Client: What surface does this nanobody cover? Its target is a sulfotransferase domain-containing protein from Parvularculaceae.

Target: MNLIDRLRPTKEIDRRIFVFTVHKAASLGVYDVMRQVALTERWPIHSANLKTPNLIEPEDISDTGFSKQLTRCSGFVGPVRLPVPVEGLLAEVDKVIIHLRDPRDVLVSMFFSWVYSHPGVDEGVRERHQEHGIERFVMHEAIALKEKYQLYIDNYLSLPQSTLLRYEDFVLDRPAWLQSFLEAAGANPDRGRYRKLASVNHAAGVTEENVRAHIRKAAPGDHREKLEKSTIEKLNRRLESVLTALDYTS

Starting binder: QVQLQESGGGLVQAGESLRLSCAASGGTISILELGWFRQAPGKEREFVASISPSGFYTYAMDFVKGRFTISRDNSKNTLYLQMNSLKPEDTAVYYCAALDDFSPKLKVSKVDYWGQGTQVTVSS

Modelled complex:
């Protein structure tokens, strides 16, 4: 992104576009797309968890603060990695974009992030977690992840203004993912800068964090390479409602 | 919106124990990774310990390893920190934290919800 693009003034727009992601689904890559679209369209962008004038602070996500920010925000809001309680708020939001990943692959990615990739973990902790192994880890952590996905299914994906986008398309068919994103956001897909953005010019959409975080490149379906068949069968049963609702194959 | 409130701080003598609690309201914390941070006067807030959403996987920094134990009770929407063998250098305001970042060491910048803090003072 060049400096001239960052200096362009934003437009006042009559649209609020909330973008939700989940952990281990390339949230930084999604944010990069949001930012480049916002610059191209000259839309405001408001991100959680950063302290800058164009970002939503954690305190602003409270029941009162979140509603207050909605009335003052236009353009992109997010990415938000949590299905925050939004009673009445979503009726005030024009577009909701939900970017998800196969939860079985999320669990595998969580294991490697927790056990191997974090540089500050001492050898003793690493050995204990390695002794438990990936199979036990994914079974232990699946319940909480199922709850999170169920909240997206029950409260967000049923909304007429919602659009589901998939990590698998983000990695394997970036042009199709971007087309769907632009349509969902109401952006003009004919802008020439979007053709460049659609041509994968980095590994960011394939890497969850970045290469510096020592996160292994995880292709869609990685759980089939990393887990025993019996564990996959158990996960499929535990996650059945989620996998079915999101159209992920067993 | 999830709101976090710590309790259980106070004044104790070196070598004694305290148990901190962090009660969540306004939403469930069962889907979140939780942690404790602390901030001594004049210092930056520092990470102490973390626990996975299931409660099965934990991590603690070396300076408290073996003395502090993090735990959670998802049915009570509550996080705990058992602090044993307290030292004067453990004196700080202790903050509970909730986030969606499944890493053993947590960063201040990644925290989604902070508690208000509870003072722990350890006298020699």
């Amino acid at each position: 992104m060049n400096l001239i693009d960052r200096l362009r003034p934003t437009k006042e727009i009559d649209r609020r576009i909330f973008v939700f992601t989940v952990h281990k689904a390339a949230s930084l890559g999604v944010y990069d797309v949001m930012r480049q679209v916002a610059l191209t369209e000259r839309w405001p962008i408001h991100s959680a968890n950063l302290k800058t004038p164009n970002l939503i602070e954690p305190e602003d996500i409270s029941d009162t603060g979140f509603s207050k920010q909605l009335t003052r925000c236009s353009g992109f809001v997010g990415p938000v990695r949590l299905p925050v309680p939004v009673e009445g708020l979503l009726a005030e939001v024009d577009k909701v974009i939900i970017h998800l990943r196969d939860p079985r692959d999320v669990l595998v990615s969580m294991f490697f992030s927790w056990v191997y990739s974090h540089p500050g973990v001492d050898e003793g902790v690493r050995e204990r977690h390695q002794e438990h192994g990936i199979e036990r880890f994914v079974m232990h952590e699946a319940i909480a992840l199922k709850e999170k996905y169920q909240l997206y299914i029950d409260n967000y994906l049923s909304l007429p203004q919602s659009t589901l986008l998939r990590y698998e398309d983000f990695v394997l068919d970036r042009p199709a993912w971007l087309q769907s994103f632009l349509e969902a956001a109401g952006a003009n897909p004919d802008r020439g800068r979007y053709r460049k953005l659609a041509s994968v010019n980095h590994a960011a959409g394939v890497t969850e964090e970045n290469v510096r975080a020592h996160i292994r490149k995880a292709a869609p379906g990685d759980h089939r390479e990393k887990l025993e068949k019996s564990t996959i069968e158990k996960l499929n049963r535990r996650l059945e409602s989620v996998l079915t609702a999101l159209d992920y194959t067993s | 919106q999830v709101q976090l409130q710590e309790s259980g701080g106070g004044l104790v003598q070196a070598g004694e124990s305290l148990r901190l609690s962090c009660a969540a309201s306004g939403g469930t914390i069962s889907i979140l990774e939780l942690g404790w941070f602390r901030q001594a006067p004049g210092k930056e807030r520092e990470f102490v310990a973390s626990i996975s959403p299931s409660g099965f996987y934990t991590y603690a920094m070396d300076f408290v390893k073996g003395r502090f134990t993090i735990s959670r009770d998802n049915s009570k929407n509550t996080l705990y920190l058992q602090m044993n063998s307290l030292k004067p250098e453990d004196t700080a305001v202790y903050y509970c934290a909730a986030l969606d970042d499944f890493s053993p060491k947590l960063k201040v910048s990644k925290v989604d919800y902070w508690g208000q803090g509870t003072q722990v003072t350890v006298s020699s």

Consultant: It covers helices and neighboring loops where aromatic and aliphatic side chains lie among charged ones. All structures and binding outcomes here are computed, not measured.

Client: The first trial is I31->R + P104->I. In the binder's CDR1 loop, I31 touches target P83, E147 and K148; in CDR3, P104 touches target W114, H118 and V121. True or false: this costs binding.

Consultant: True, with a large predicted loss. No reliable pose emerges, so neither substitution can be singled out.

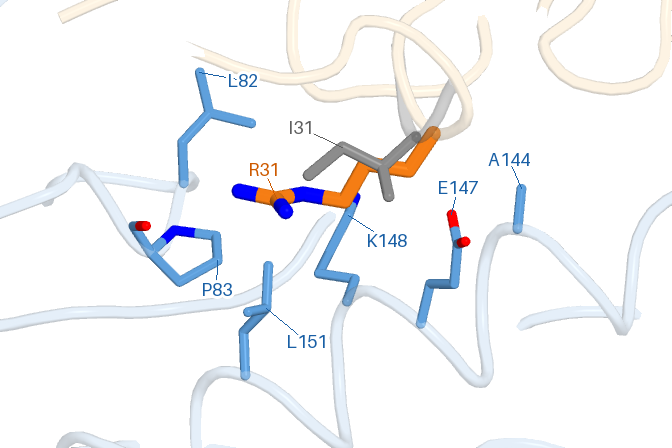
I31->R is laid onto the earlier pose near P83, E147 and K148, with the old side chain gray, the new orange and target residues blue. In every panel, a dashed line is a polar contact in that particular model; the description keeps to bonds found in a majority of the models.

Client: Next is F102->V + S103->P in CDR3. F102 contacts target H23, M110 and S113; S103 meets target H118. Is the interaction reinforced?

Consultant: No, likely badly undermined. Proline still meets H118, but valine only grazes the target and the pose shifts. Lost aromatic bulk or a stiffened loop could be responsible.

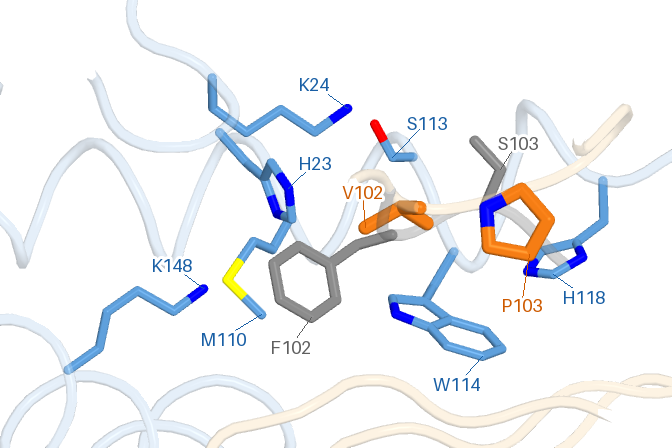
F102->V + S103->P is shown near target H23, M110 and H118.

Client: Binder F56, in CDR2, rests against target H140. Is F56->I + S103->T harmful?

Consultant: No, likely neutral, so the template, our best design so far, stays unchanged. Isoleucine keeps the H140 contact while threonine leaves target H118, suggesting that neither the ring nor that serine contact is essential.

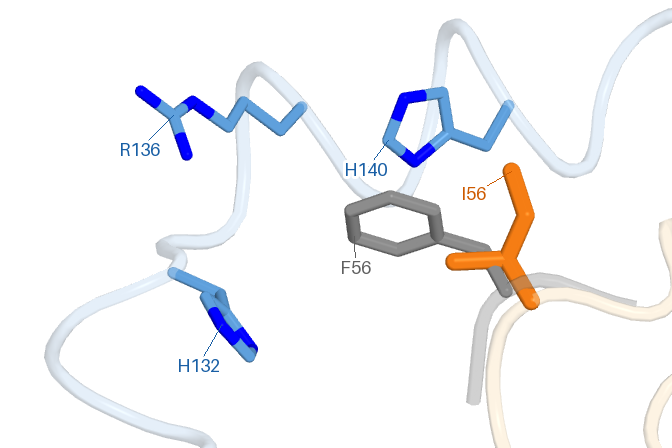
F56->I is shown beside target H140.

Client: In CDR1, S30 hydrogen-bonds to target E147. Is S30->Y + F56->H bad news?

Consultant: Neither good nor bad, as modelled. Tyrosine leans on E147 and histidine on target H140, so packing may stand in for the hydrogen bond.

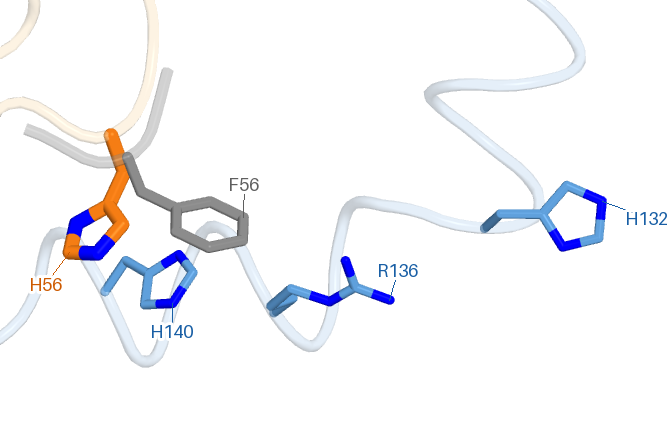
F56->H is shown beside target H140.

Client: In CDR2, S52 and S54 hydrogen-bond to target E141 and touch W114 and H140, respectively. How would S52->Y + S54->Y fare against the template?

Consultant: Likely far worse, with no dependable pose. The rings probably cannot fit where serines approach the carboxylate.

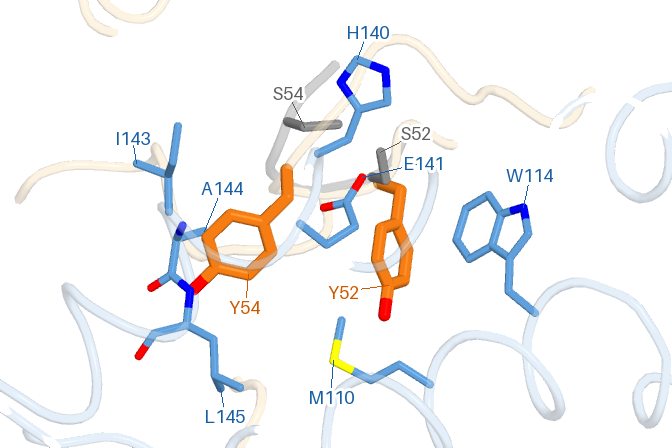
S52->Y + S54->Y is laid onto the earlier pose near target W114 and E141.

Client: E33 in CDR1 grazes target W114. Y59 in CDR2 touches target V121 and hydrogen-bonds to the G120 backbone. After E33->Q + Y59->F, does binding go down?

Consultant: No, predicted binding goes up, and both substitutions enter the template. Phenylalanine gives up the hydrogen bond but lies against target V121 and V125, which plausibly suit a nonpolar ring. Glutamine still grazes W114, though removing the charge may also contribute.

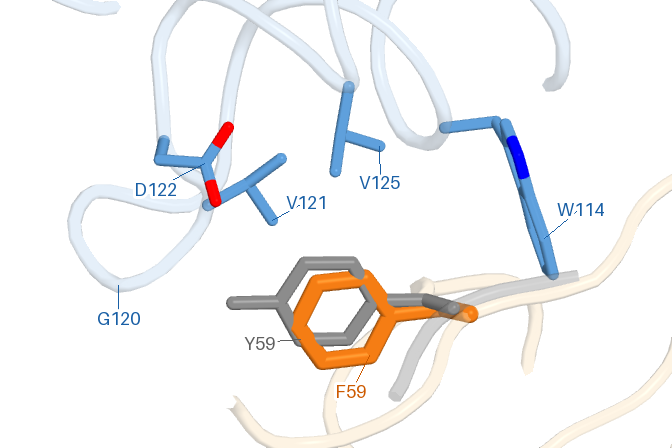
Y59->F is shown near target G120, V121 and V125.

Client: In CDR2, P53 touches target A144, while Y57 nestles among target W114, H132, F137 and H140. Does P53->G + Y57->S reinforce the interaction?

Consultant: No, it likely undermines it. Serine keeps W114 and hydrogen-bonds to target E141, but the other ring contacts disappear and the pose shifts. Glycine may also loosen the loop.

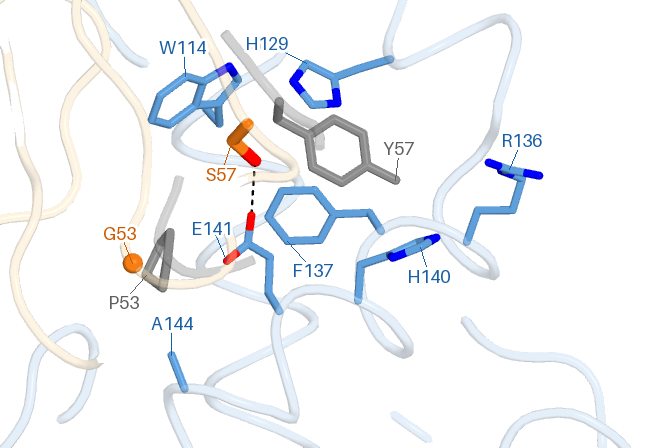
P53->G + Y57->S is shown near target W114, F137, H140 and A144.

Client: Is S54->H + F59->Y harmful? Binder S54 holds target E141, and binder F59 covers the valines.

Consultant: Yes, likely very harmful, leaving no trustworthy pose. The starting design accommodates tyrosine at 59, so crowding by histidine is the stronger suspect.

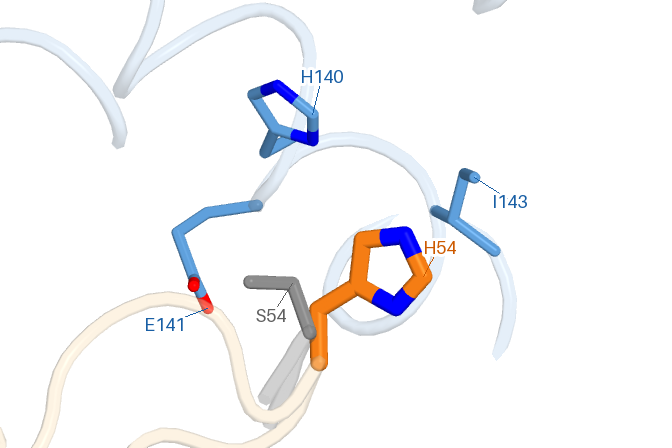
S54->H is shown near target H140 and E141.

Client: Binder S30 bonds to target E147, and binder Q33 skims target W114. Is S30->A + Q33->D bad news?

Consultant: Yes, very bad in the prediction, with no settled placement. Losing the hydroxyl or restoring negative charge at 33 might matter, but the contacts cannot decide.

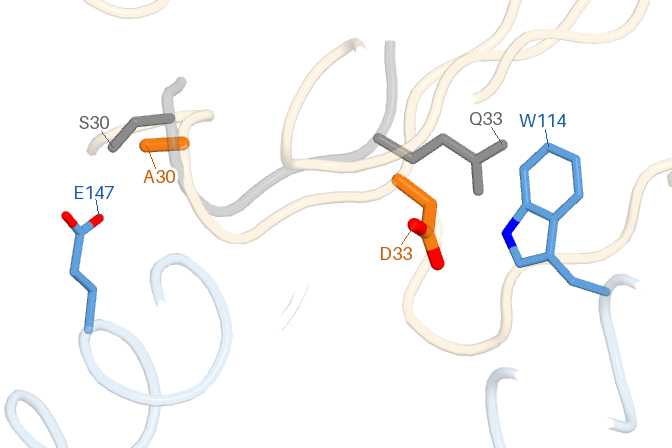
S30->A + Q33->D is shown near target W114 and E147.

Client: In CDR3, D112 and Y113 lean on target L82. How would the binder fare with D112->E + Y113->D?

Consultant: Likely worse than the template. Neither new residue keeps a lasting contact; aspartate is presumably a poor replacement for a ring against leucine.

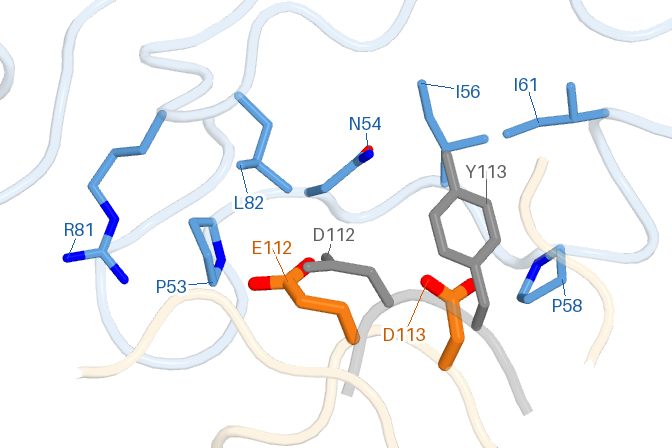
D112->E + Y113->D is shown near target R81 and L82.

Client: Binder I31 lies against target E147 and K148; T58 in CDR2 makes a backbone hydrogen bond to target H129. After I31->A + T58->D, does binding fall?

Consultant: Yes, it is predicted to fall sharply. Alanine scarcely reaches K148, and the H129 bond disappears. Reduced packing and the added charge are both plausible causes.

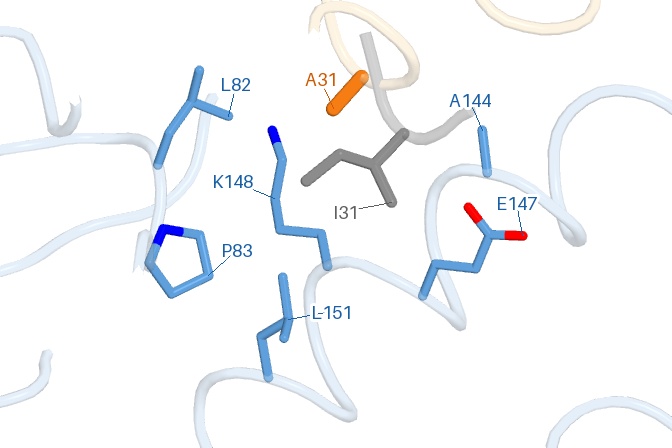
I31->A is shown near target E147 and K148.

Client: In CDR2, S50 skims target W114 and F56 meets target H140. True or false: S50->Y + F56->M costs binding.

Consultant: True, the expected loss is large, and the pose is unresolved. Since position 56 accepts other side chains, bulk at 50 is suspect, though methionine is not cleared.

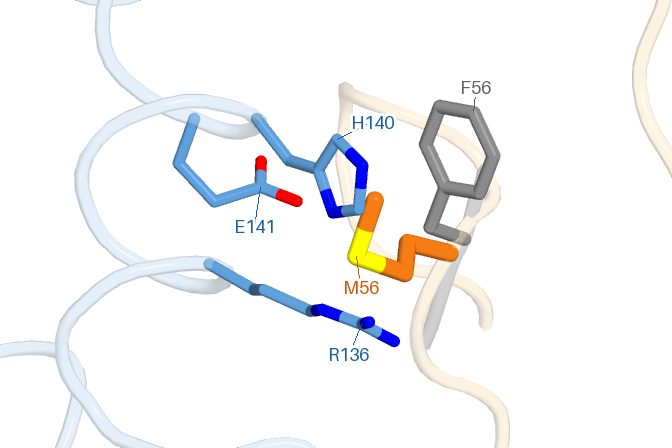
F56->M is laid onto the earlier pose near target H140.

Client: S30->G + P53->L replaces the binder's partners for target E147 and A144. Is the interaction reinforced?

Consultant: No, likely severely undermined. The binder sits differently, with leucine against target F137 and H140 and glycine brushing W114. Both substitutions free the backbone, which may disturb the loops' shapes.

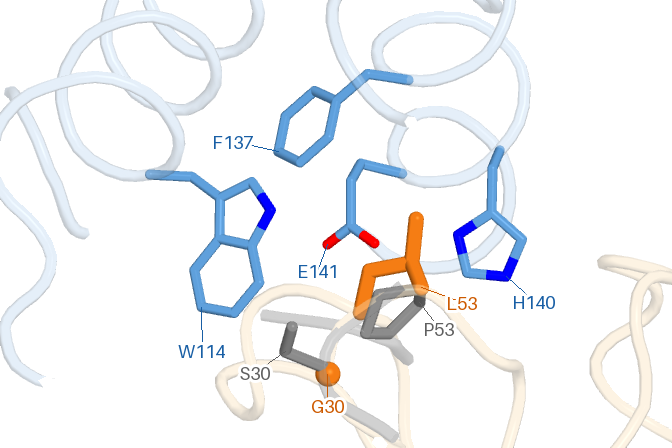
S30->G + P53->L is shown near target W114, F137 and H140, with the old binder laid onto the new pose.

Client: Is S54->L + D112->H harmful? The serine bonds to target E141, and the aspartate touches target L82.

Consultant: Yes, likely very harmful, and no convincing pose remains. Leucine adds bulk and cannot replace the hydroxyl's bond, although histidine may share the blame.

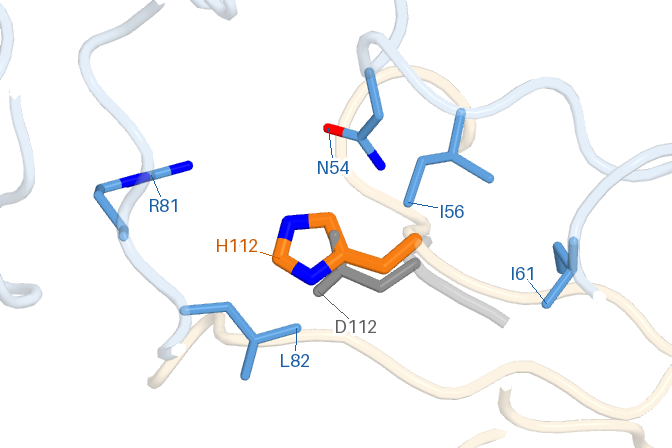
D112->H is shown near target R81 and L82.

Client: In CDR3, D100 forms salt bridges with target R81 and K148 and touches L82; D101 only brushes target H23 and R81. Is D100->S + D101->S bad news?

Consultant: No, it is predicted good news, and both join the template. Binder S100 hydrogen-bonds to R81 and fits against it and L82, while S101 stays peripheral. Burying carboxylates means stripping away water, which may cost more than these salt bridges repay. Either substitution could supply the gain.

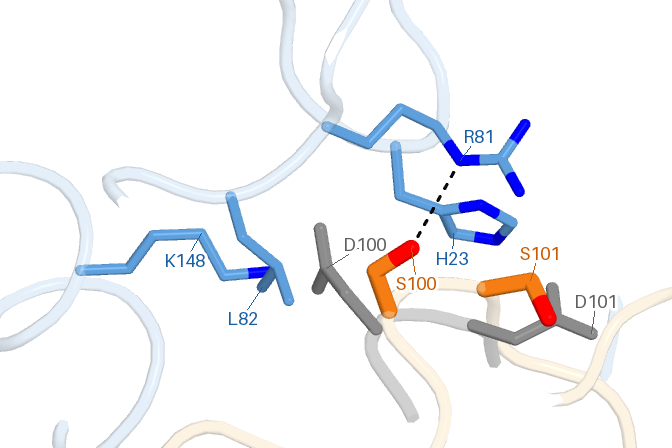
D100->S + D101->S is shown near target H23, R81, L82 and K148.

Client: How would S54->N + F56->M fare? Both old residues touch target H140, and the serine bonds to E141.

Consultant: Likely far worse than the template, without a credible pose. Even polar asparagine may be too large, but methionine again clouds the cause.

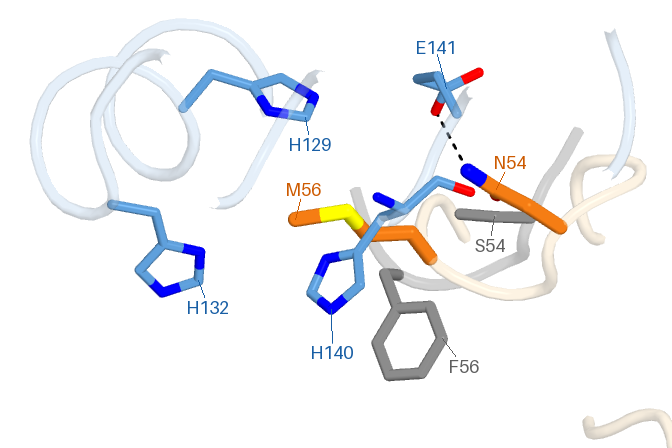
S54->N + F56->M is shown near target H140 and E141.

Client: Binder S30 still bonds to target E147, while binder T58 now just skims target W114. After S30->P + T58->W, does binding drop?

Consultant: Yes, computed binding drops. Tryptophan reaches target R128 and H129, but the E147 bond is lost, as is binder S100's bond to target R81. Those losses may outweigh the new contacts.

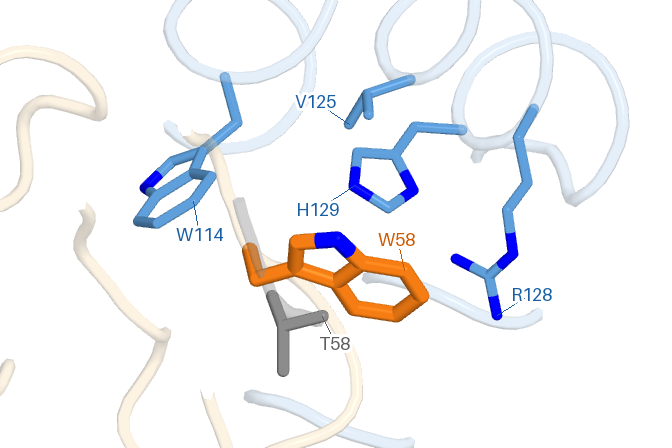
T58->W is shown near target R128 and H129.

Client: Which design comes out best overall?

Consultant: The one carrying E33->Q + Y59->F + D100->S + D101->S, predicted to be far better than the start: QVQLQESGGGLVQAGESLRLSCAASGGTISILQLGWFRQAPGKEREFVASISPSGFYTFAMDFVKGRFTISRDNSKNTLYLQMNSLKPEDTAVYYCAALSSFSPKLKVSKVDYWGQGTQVTVSS

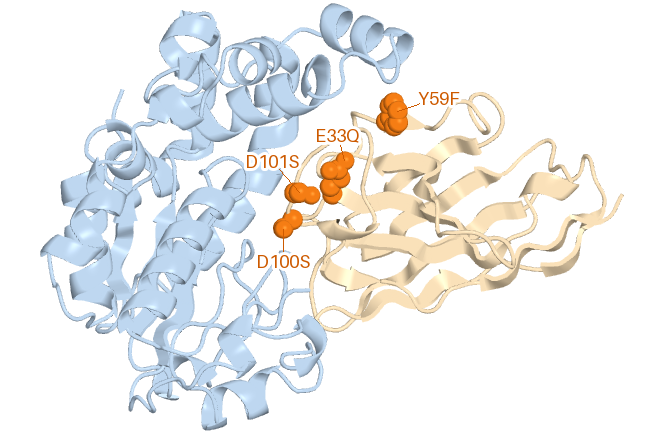
The final complex shows the target in pale blue, the binder in pale orange and the changed side chains as orange spheres.

Client: What does this target want from a binder?

Consultant: The predictions favor small hydrogen-bond donors at binder positions 52 and 54, facing target E141, with nonpolar and aromatic contacts around them. Binder Y57 and F102 sit against target W114 and F137, binder I31 against target P83, E147 and K148, and binder L32 and Y113 against target L82.

They also favor phenylalanine at 59 beside the target's valines, and neutral polar residues at 33, 100 and 101, although these gains come in pairs. Position 56 tolerates isoleucine or histidine, and 30 tolerates tyrosine. With the same caution about paired substitutions, the predictions argue against enlarging 50, 52 or 54, replacing proline at 53, or shrinking 31, 57, 102 or 113.